# Exploring mutations in a minibinder against a HicB-like antitoxin

The target is a HicB-like antitoxin of toxin-antitoxin system domain-containing protein.

Target sequence, possibly a single domain: MPVKYELIIYWSESDQAFIVEVPELPGCMADGQTYVEAVTNAEIIIREWIETAQELGRDIPTPKGRLIYA

Starting binder sequence: MSLREEMREFRAELRRMREIVKDLSPELLRMVDMLLEWLSDTQRMLERAESPAERERTARIFRTLKRMYARVEKRFERVARAAAQ

The predicted pose of the binder on its target:
Amino acid sequence: MPVKYELIIYWSESDQAFIVEVPELPGCMADGQTYVEAVTNAEIIIREWIETAQELGRDIPTPKGRLIYA
Amino acid sequence: MSLREEMREFRAELRRMREIVKDLSPELLRMVDMLLEWLSDTQRMLERAESPAERERTARIFRTLKRMYARVEKRFERVARAAAQ
């Protein structure tokens, strides 16, 4: 099942890794040593986040597509 | 060790990590705060569990929270190693 949340990917000097943040899912983050590894891990971690939130009865944010800055 | 005792120990570990990272990494702090919230929900599920199936479901969720925390620890270790250089 495709992941449709916005991802923000950047290199972190302190982590020595690419970081993937998922702004729409609080506390959901992944990392990897390459862009591909980081995104692959993000897909796994997003699914885990959603499944766990559902088990706990928490609302799952609806993906909003491309976020718009003022 | 009982599931209730394991959750109590995990909460203490999360609180210790929170104190360490709160002034070092806003990202790690957010992950730890989420885990503290989700652990509280999981504890309430354990308190309401009335069957072995409900207790096993609660234990599975708790193991997932521990996996999520293992990623926090791994990331913290990298941050700490980089700071020591």

All structures and binding effects here are computed, not measured.

## Trial 1: Glu27Leu, Trp38Met, Val79Ala

In the starting binder, the first parent sequence, Glu27 touches target Met29 near the like-charged Glu21, and Val79 touches target Asp15. Binder Trp38 nestles among target Trp49, Thr52, Ala53, Leu56 and Arg58. Do these mutations improve binding?

No, predicted binding is worse. Leu27 removes the charge conflict, but Met38 loses target Ala53 and Arg58, and Ala79 only grazes Asp15. The smaller side chains probably sacrifice useful packing.

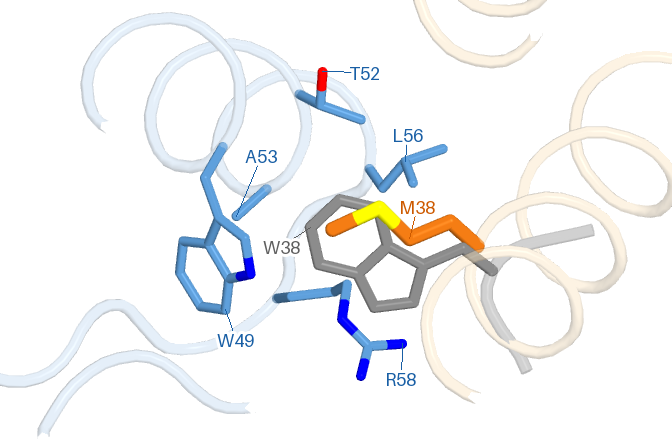
Trp38Met, with the old side chain gray, the new one orange, and target Trp49, Thr52, Ala53, Leu56 and Arg58 blue. In every panel, a dashed line is a polar contact in that particular model; the text goes by what most predictions agree on, which may be fewer bonds.

## Trial 2: Lys66Arg, Arg71His

Binder Arg71 rests on target Ile45 and forms a salt bridge with Glu48, while binder Lys66 makes no lasting contact. Do these mutations reduce affinity?

Yes, predicted affinity decreases. His71 turns to target Met29, hydrogen-bonding to its backbone, and binder Thr64 and Met68 lose their packing. Weakened contact around target Glu48 may be the cost.

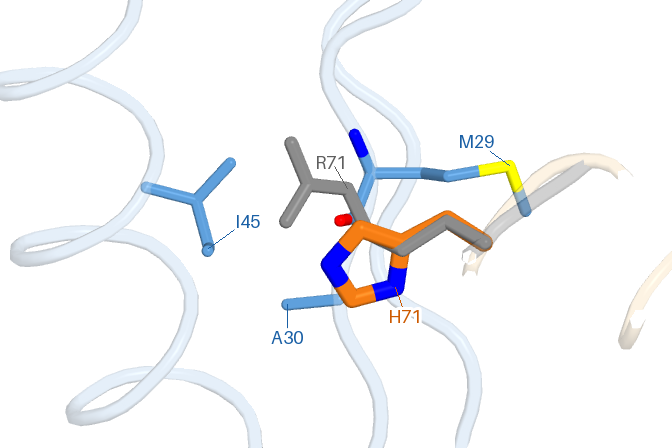
Arg71His near target Met29, Ala30 and Ile45, with the old binder overlaid on the new pose.

## Trial 3: Thr64Ala, Arg75Asn

Binder Thr64 touches target Glu48, and binder Arg75 lies against target Ile19 while pairing with Asp15. Would this variant lose grip?

Yes, its grip is expected to loosen. Ala64 still touches Glu48, and binder Asn75 and Lys74 engage target Asp31. These gains apparently fail to replace arginine's reach and charge.

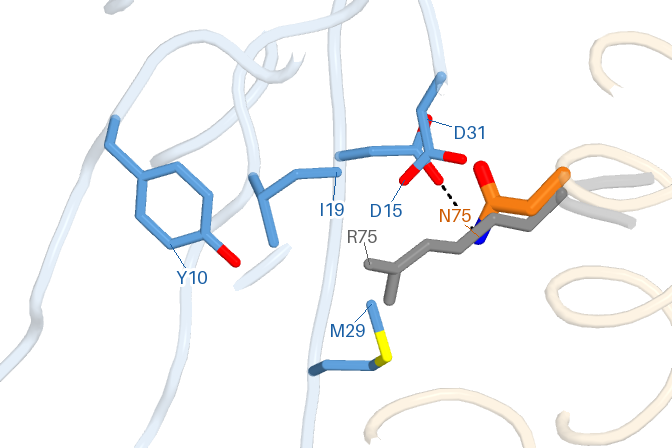
Arg75Asn beside target Asp15, Ile19 and Asp31.

## Trial 4: Met31Leu, Arg75Ser

Binder Met31 leans on target Met29, and binder Arg75 on target Asp15 and Ile19. Would the mutated complex be more or less stable?

Less stable, by prediction. Leu31 moves to target Gly27, Ser75 hardly reaches Asp15, and binder Arg78 loses its polar bonds to target Asp15 and Asp31. A short, neutral residue again seems ill suited to this acidic patch.

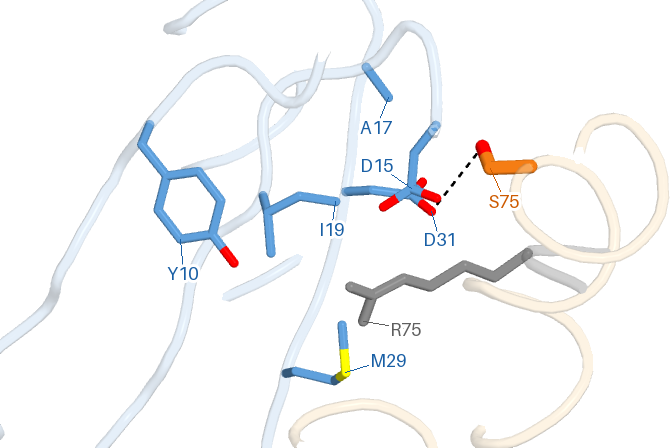
Arg75Ser with target Asp15, Ile19 and Asp31.

## Trial 5: Glu37His, Trp38Tyr

Binder Glu37 forms a salt bridge with target Arg58, beside the patch covered by binder Trp38. Is this pair an upgrade over the parent sequence?

No, it is a large predicted downgrade. His37 hydrogen-bonds to Arg58, while Tyr38 hydrogen-bonds to target Trp49 but loses Ala53. The new bonds probably cannot repay the loss of a charge pair and tryptophan's broad ring.

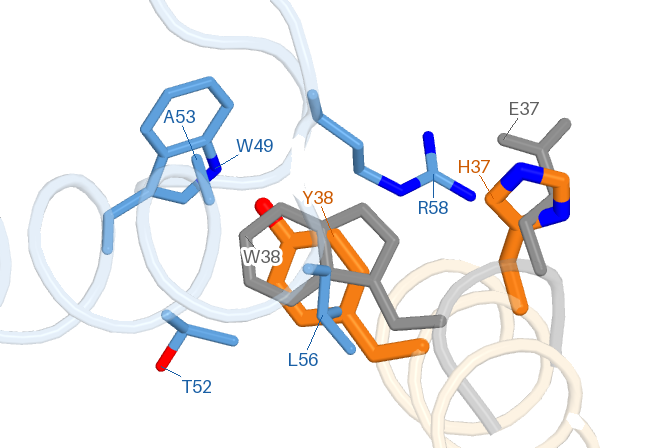
Trp38Tyr and Glu37His against target Trp49, Ala53 and Arg58.

## Trial 6: Met68Leu, Arg75Lys

Binder Met68 contacts target Glu48 and Thr52, and binder Arg75 contacts target Asp15 and Ile19. Is it true that these mutations leave binding unaffected?

No, predicted binding rises, and this variant becomes the parent sequence. The binder shifts: Leu68 meets target Trp49, while Lys75 pairs with target Glu21 and rests on Met29. Better hydrophobic contact and a new charge partner could both contribute.

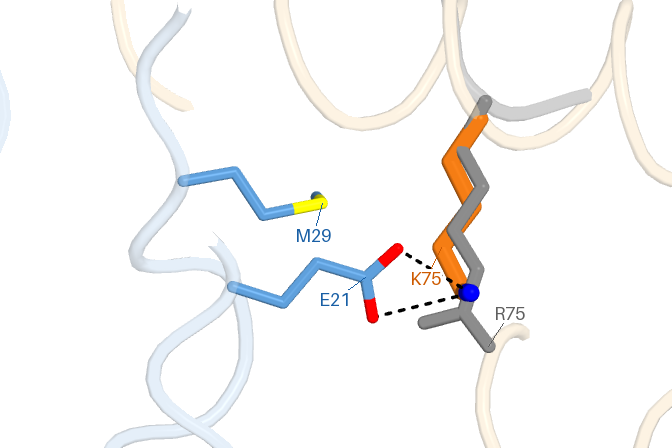
Arg75Lys near target Glu21 and Met29, with the old binder overlaid on the new pose.

## Trial 7: Met31Arg, Leu68Met, Lys74Arg

Binder Met31 covers target Pro26, Gly27 and Met29. Binder Leu68 touches target Trp49, and binder Lys74 pairs with target Asp31. Do these mutations make the binder bind better?

No, modelled binding is far worse. Arg31 keeps only Met29, Met68 returns to target Glu48 and Thr52, and binder positions 74 and 75 lose their salt bridges. Much of the previous trial's arrangement appears undone.

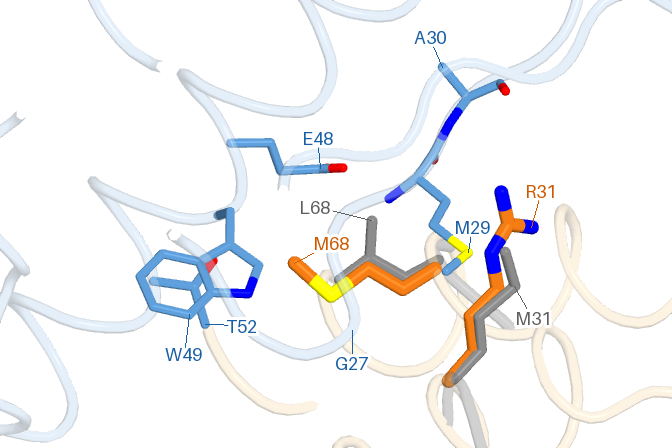
Met31Arg and Leu68Met near target Met29, Glu48 and Trp49, with the old binder overlaid on the new pose.

## Trial 8: Trp38Met, Val72Asn

Binder Trp38 spans the target patch from Trp49 to Arg58, while binder Val72 only brushes target Gly27 and Met29. Does this pair reduce affinity?

Yes, computed affinity falls sharply. Asn72 gains a hydrogen bond to the Met29 backbone, but Met38 loses target Thr52 and binder Leu68 leaves Trp49. As in trial 1, flexible methionine seems a poor substitute for the large ring.

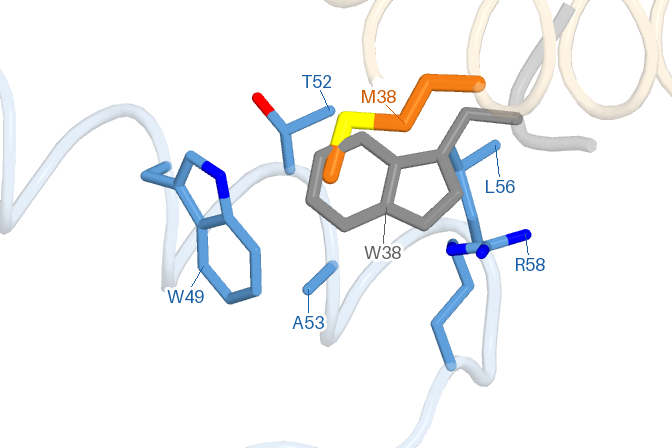
Trp38Met among target Trp49, Thr52 and Leu56.

## Trial 9: Lys66Arg, Arg71His, Phe76Arg

Binder Arg71 now touches target Met29 and hydrogen-bonds to its backbone. Binder Lys66 and Phe76 have no consistent target partner. Would this variant lose grip?

No, its predicted grip tightens, making it the parent sequence. His71 keeps the Met29 contacts and adds target Ala30, while binder Leu68 gains target Ile45. Two of these mutations fare worse in trial 2, so the shifted pose may suit histidine better, or Arg76 may help indirectly. Neither new arginine steadily contacts the target.

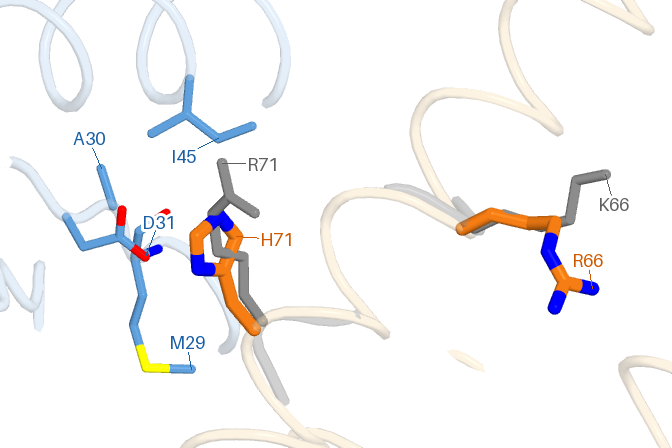
Arg71His and Lys66Arg with target Met29, Ala30 and Ile45.

## Trial 10: Met34Ser, Lys75Gln

Binder Met34 lies against target Pro26 and Trp49, and binder Lys75 pairs with target Glu21. Would these mutations make the complex more or less stable?

Much less stable, in the prediction. Ser34 merely skims Pro26, and Gln75 trades the salt bridge for hydrogen bonds to target Tyr10 and Glu21. Lost hydrophobic bulk and lost charge are both plausible causes.

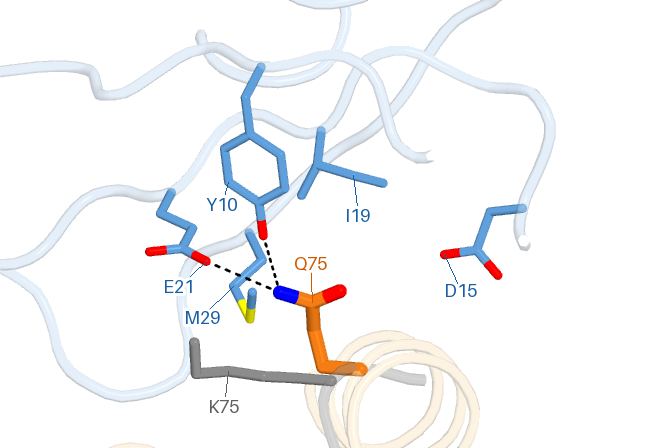
Lys75Gln beside target Tyr10, Glu21 and Met29.

## Trial 11: Met31Gln, Met34Phe, Lys75Glu

Binder Met31 and Met34 together cover target Pro26, Gly27, Met29 and Trp49, while binder Lys75 pairs with target Glu21. Is this variant an upgrade?

No, it is a steep predicted downgrade. Phe34 retains methionine's partners, but Gln31 scarcely reaches Gly27, and Glu75 puts a negative charge beside Glu21. Repulsion probably compounds the lost packing.

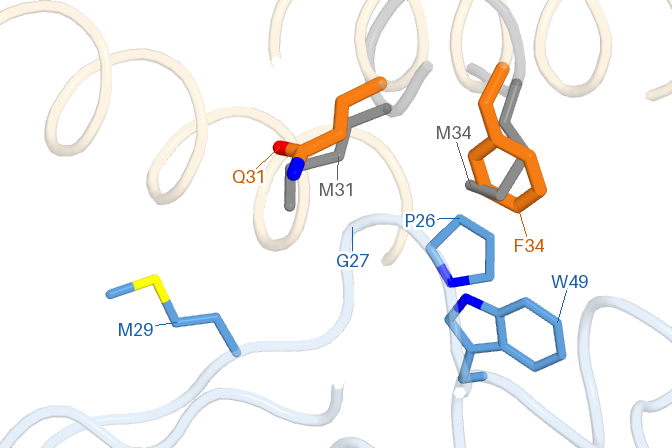
Met34Phe and Met31Gln with target Pro26, Gly27, Met29 and Trp49.

## Trial 12: Ala12Arg, Arg57Gln

Binder Ala12 has no lasting target contact, and binder Arg57 forms a salt bridge with target Glu55. Would these mutations leave binding unaffected?

Yes, predicted binding is essentially unchanged, and the parent sequence stays. Arg12 finds no partner, and Gln57 only grazes Glu55. The bridge may be dispensable because binder Arg60 also pairs with Glu55.

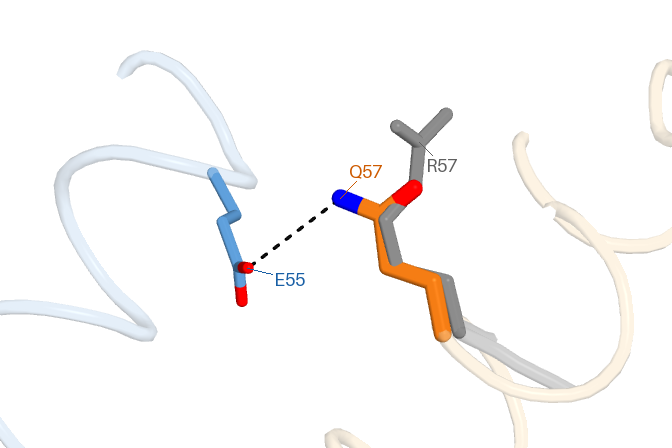
Arg57Gln beside target Glu55.

## Trial 13: Arg60Val, Thr64Tyr, His71Arg

Binder Arg60 pairs with target Glu55, binder Thr64 touches target Glu48, and binder His71 contacts target Met29 and Ala30. Do these mutations improve binding?

No, computed binding is worse. Tyr64 adds contacts with target Trp49 and Thr52, but Val60 loses Glu55, Arg71 loses Ala30, and binder Lys74 parts from target Asp31. These losses seem to outweigh the added packing.

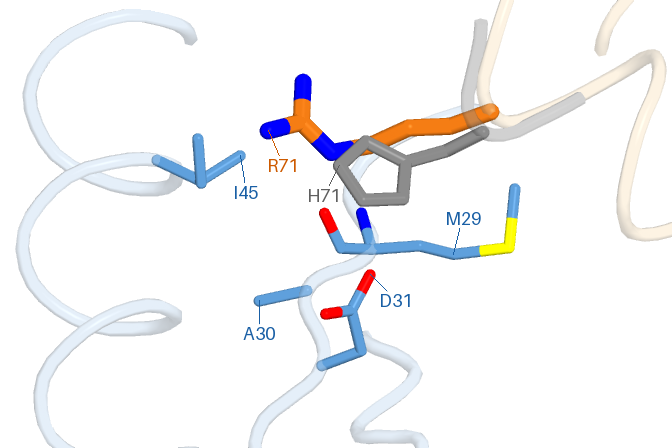
His71Arg near target Met29, Ala30 and Asp31.

## Trial 14: Met31Phe, Trp38Glu, Arg57Tyr

Binder Met31 touches target Gly27 and Met29, binder Trp38 covers the patch around target Trp49, and binder Arg57 pairs with target Glu55. Do these mutations reduce affinity?

Yes, predicted affinity drops greatly. The binder cannot be placed reliably, so contacts offer no explanation. Putting charged glutamate against a largely hydrophobic patch is a reasonable suspect.

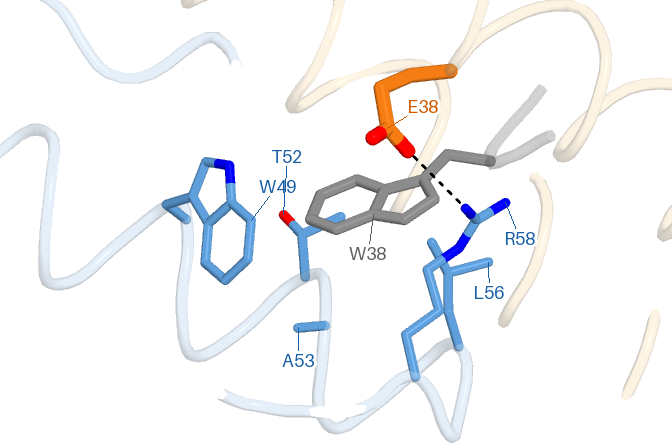
Trp38Glu with target Trp49, Leu56 and Arg58.

## Trial 15: Met34Ile, Arg78Met, Arg81Met

Binder Arg78 pairs with target Asp15 and Glu21, hydrogen-bonds to Tyr10 and touches Ile19. Binder Met34 meets target Pro26 and Trp49, and binder Arg81 meets target Ser14. Would the mutated complex be more or less stable?

Far less stable, as modelled. Met78 keeps only Tyr10, Ile34 keeps only Pro26, and Met81 disengages. Methionine cannot reproduce Arg78's polar network, which likely contributes.

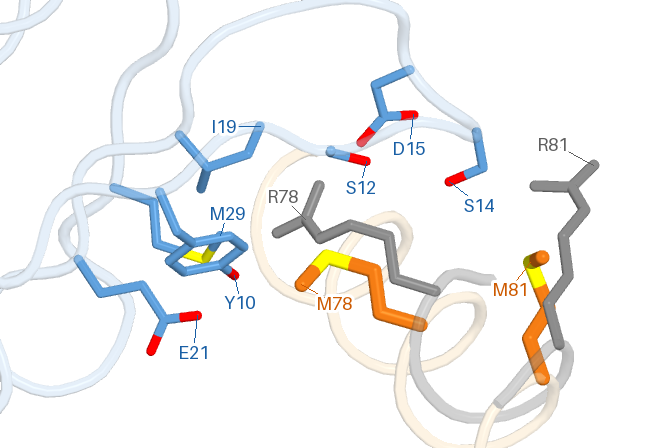
Arg78Met and Arg81Met near target Tyr10, Ser14, Asp15 and Glu21.

## Trial 16: Arg67Met, Leu68Lys

Binder Arg67 pairs with target Glu48, and binder Leu68 sits against target Ile45 and Trp49. Is this an upgrade over the parent sequence?

No, it is a major predicted downgrade. Met67 loses the salt bridge, and Lys68 retains only Trp49. Removing a matched charge while placing another on hydrophobic surface is probably costly.

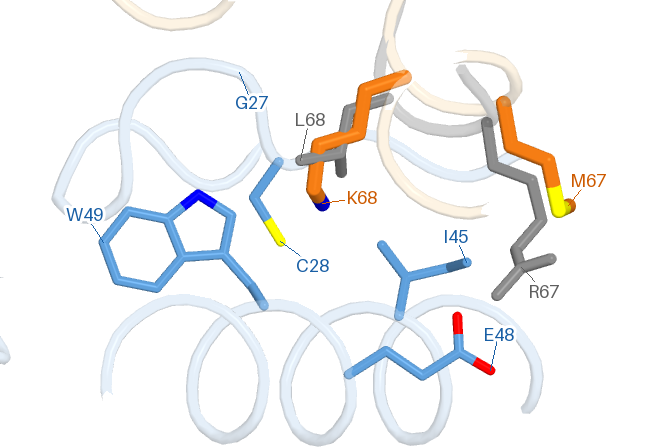
Leu68Lys and Arg67Met beside target Ile45, Glu48 and Trp49.

## What the predictions favor

The best design comes from trial 9 and carries Lys66Arg, Met68Leu, Arg71His, Arg75Lys and Phe76Arg. It is predicted to bind far better than the start, with a confidently modelled interface.

Final binder sequence: MSLREEMREFRAELRRMREIVKDLSPELLRMVDMLLEWLSDTQRMLERAESPAERERTARIFRTLRRLYAHVEKKRERVARAAAQ

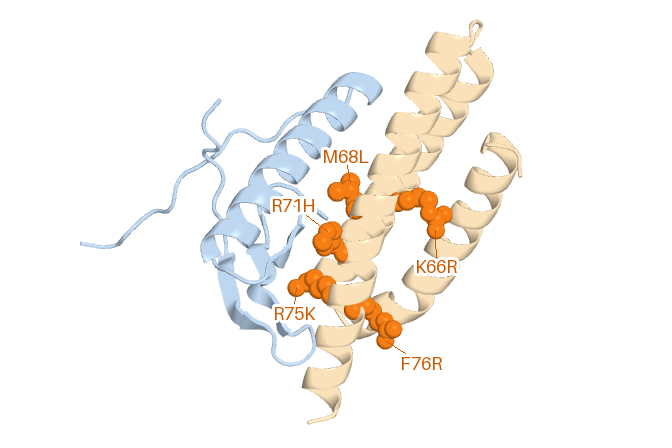
The final complex, with the target pale blue, the binder pale orange and side chains that differ from the start as orange spheres.

Every trial combines mutations, so individual roles remain inferences. The predictions favor a hydrophobic center on the binder's second and third helices: broad Trp38 against target Trp49 and Leu56, Leu68 against target Ile45 and Trp49, and Met31 and Met34 over the target's Pro26 to Met29 stretch. In the final pose, compact binder His71 suits the target's Met29 backbone.

Around this center, they favor complementary charges. Binder Lys75 and Arg78 face target Glu21, with Arg78 also reaching Asp15. Binder Lys74, Arg67 and Glu37 pair with target Asp31, Glu48 and Arg58, respectively, while binder Arg57 appears replaceable.

On the binder, the predictions argue against replacing Trp38, putting polar or charged residues at 31, 34 or 68, and removing the positive charge at 75 or 78.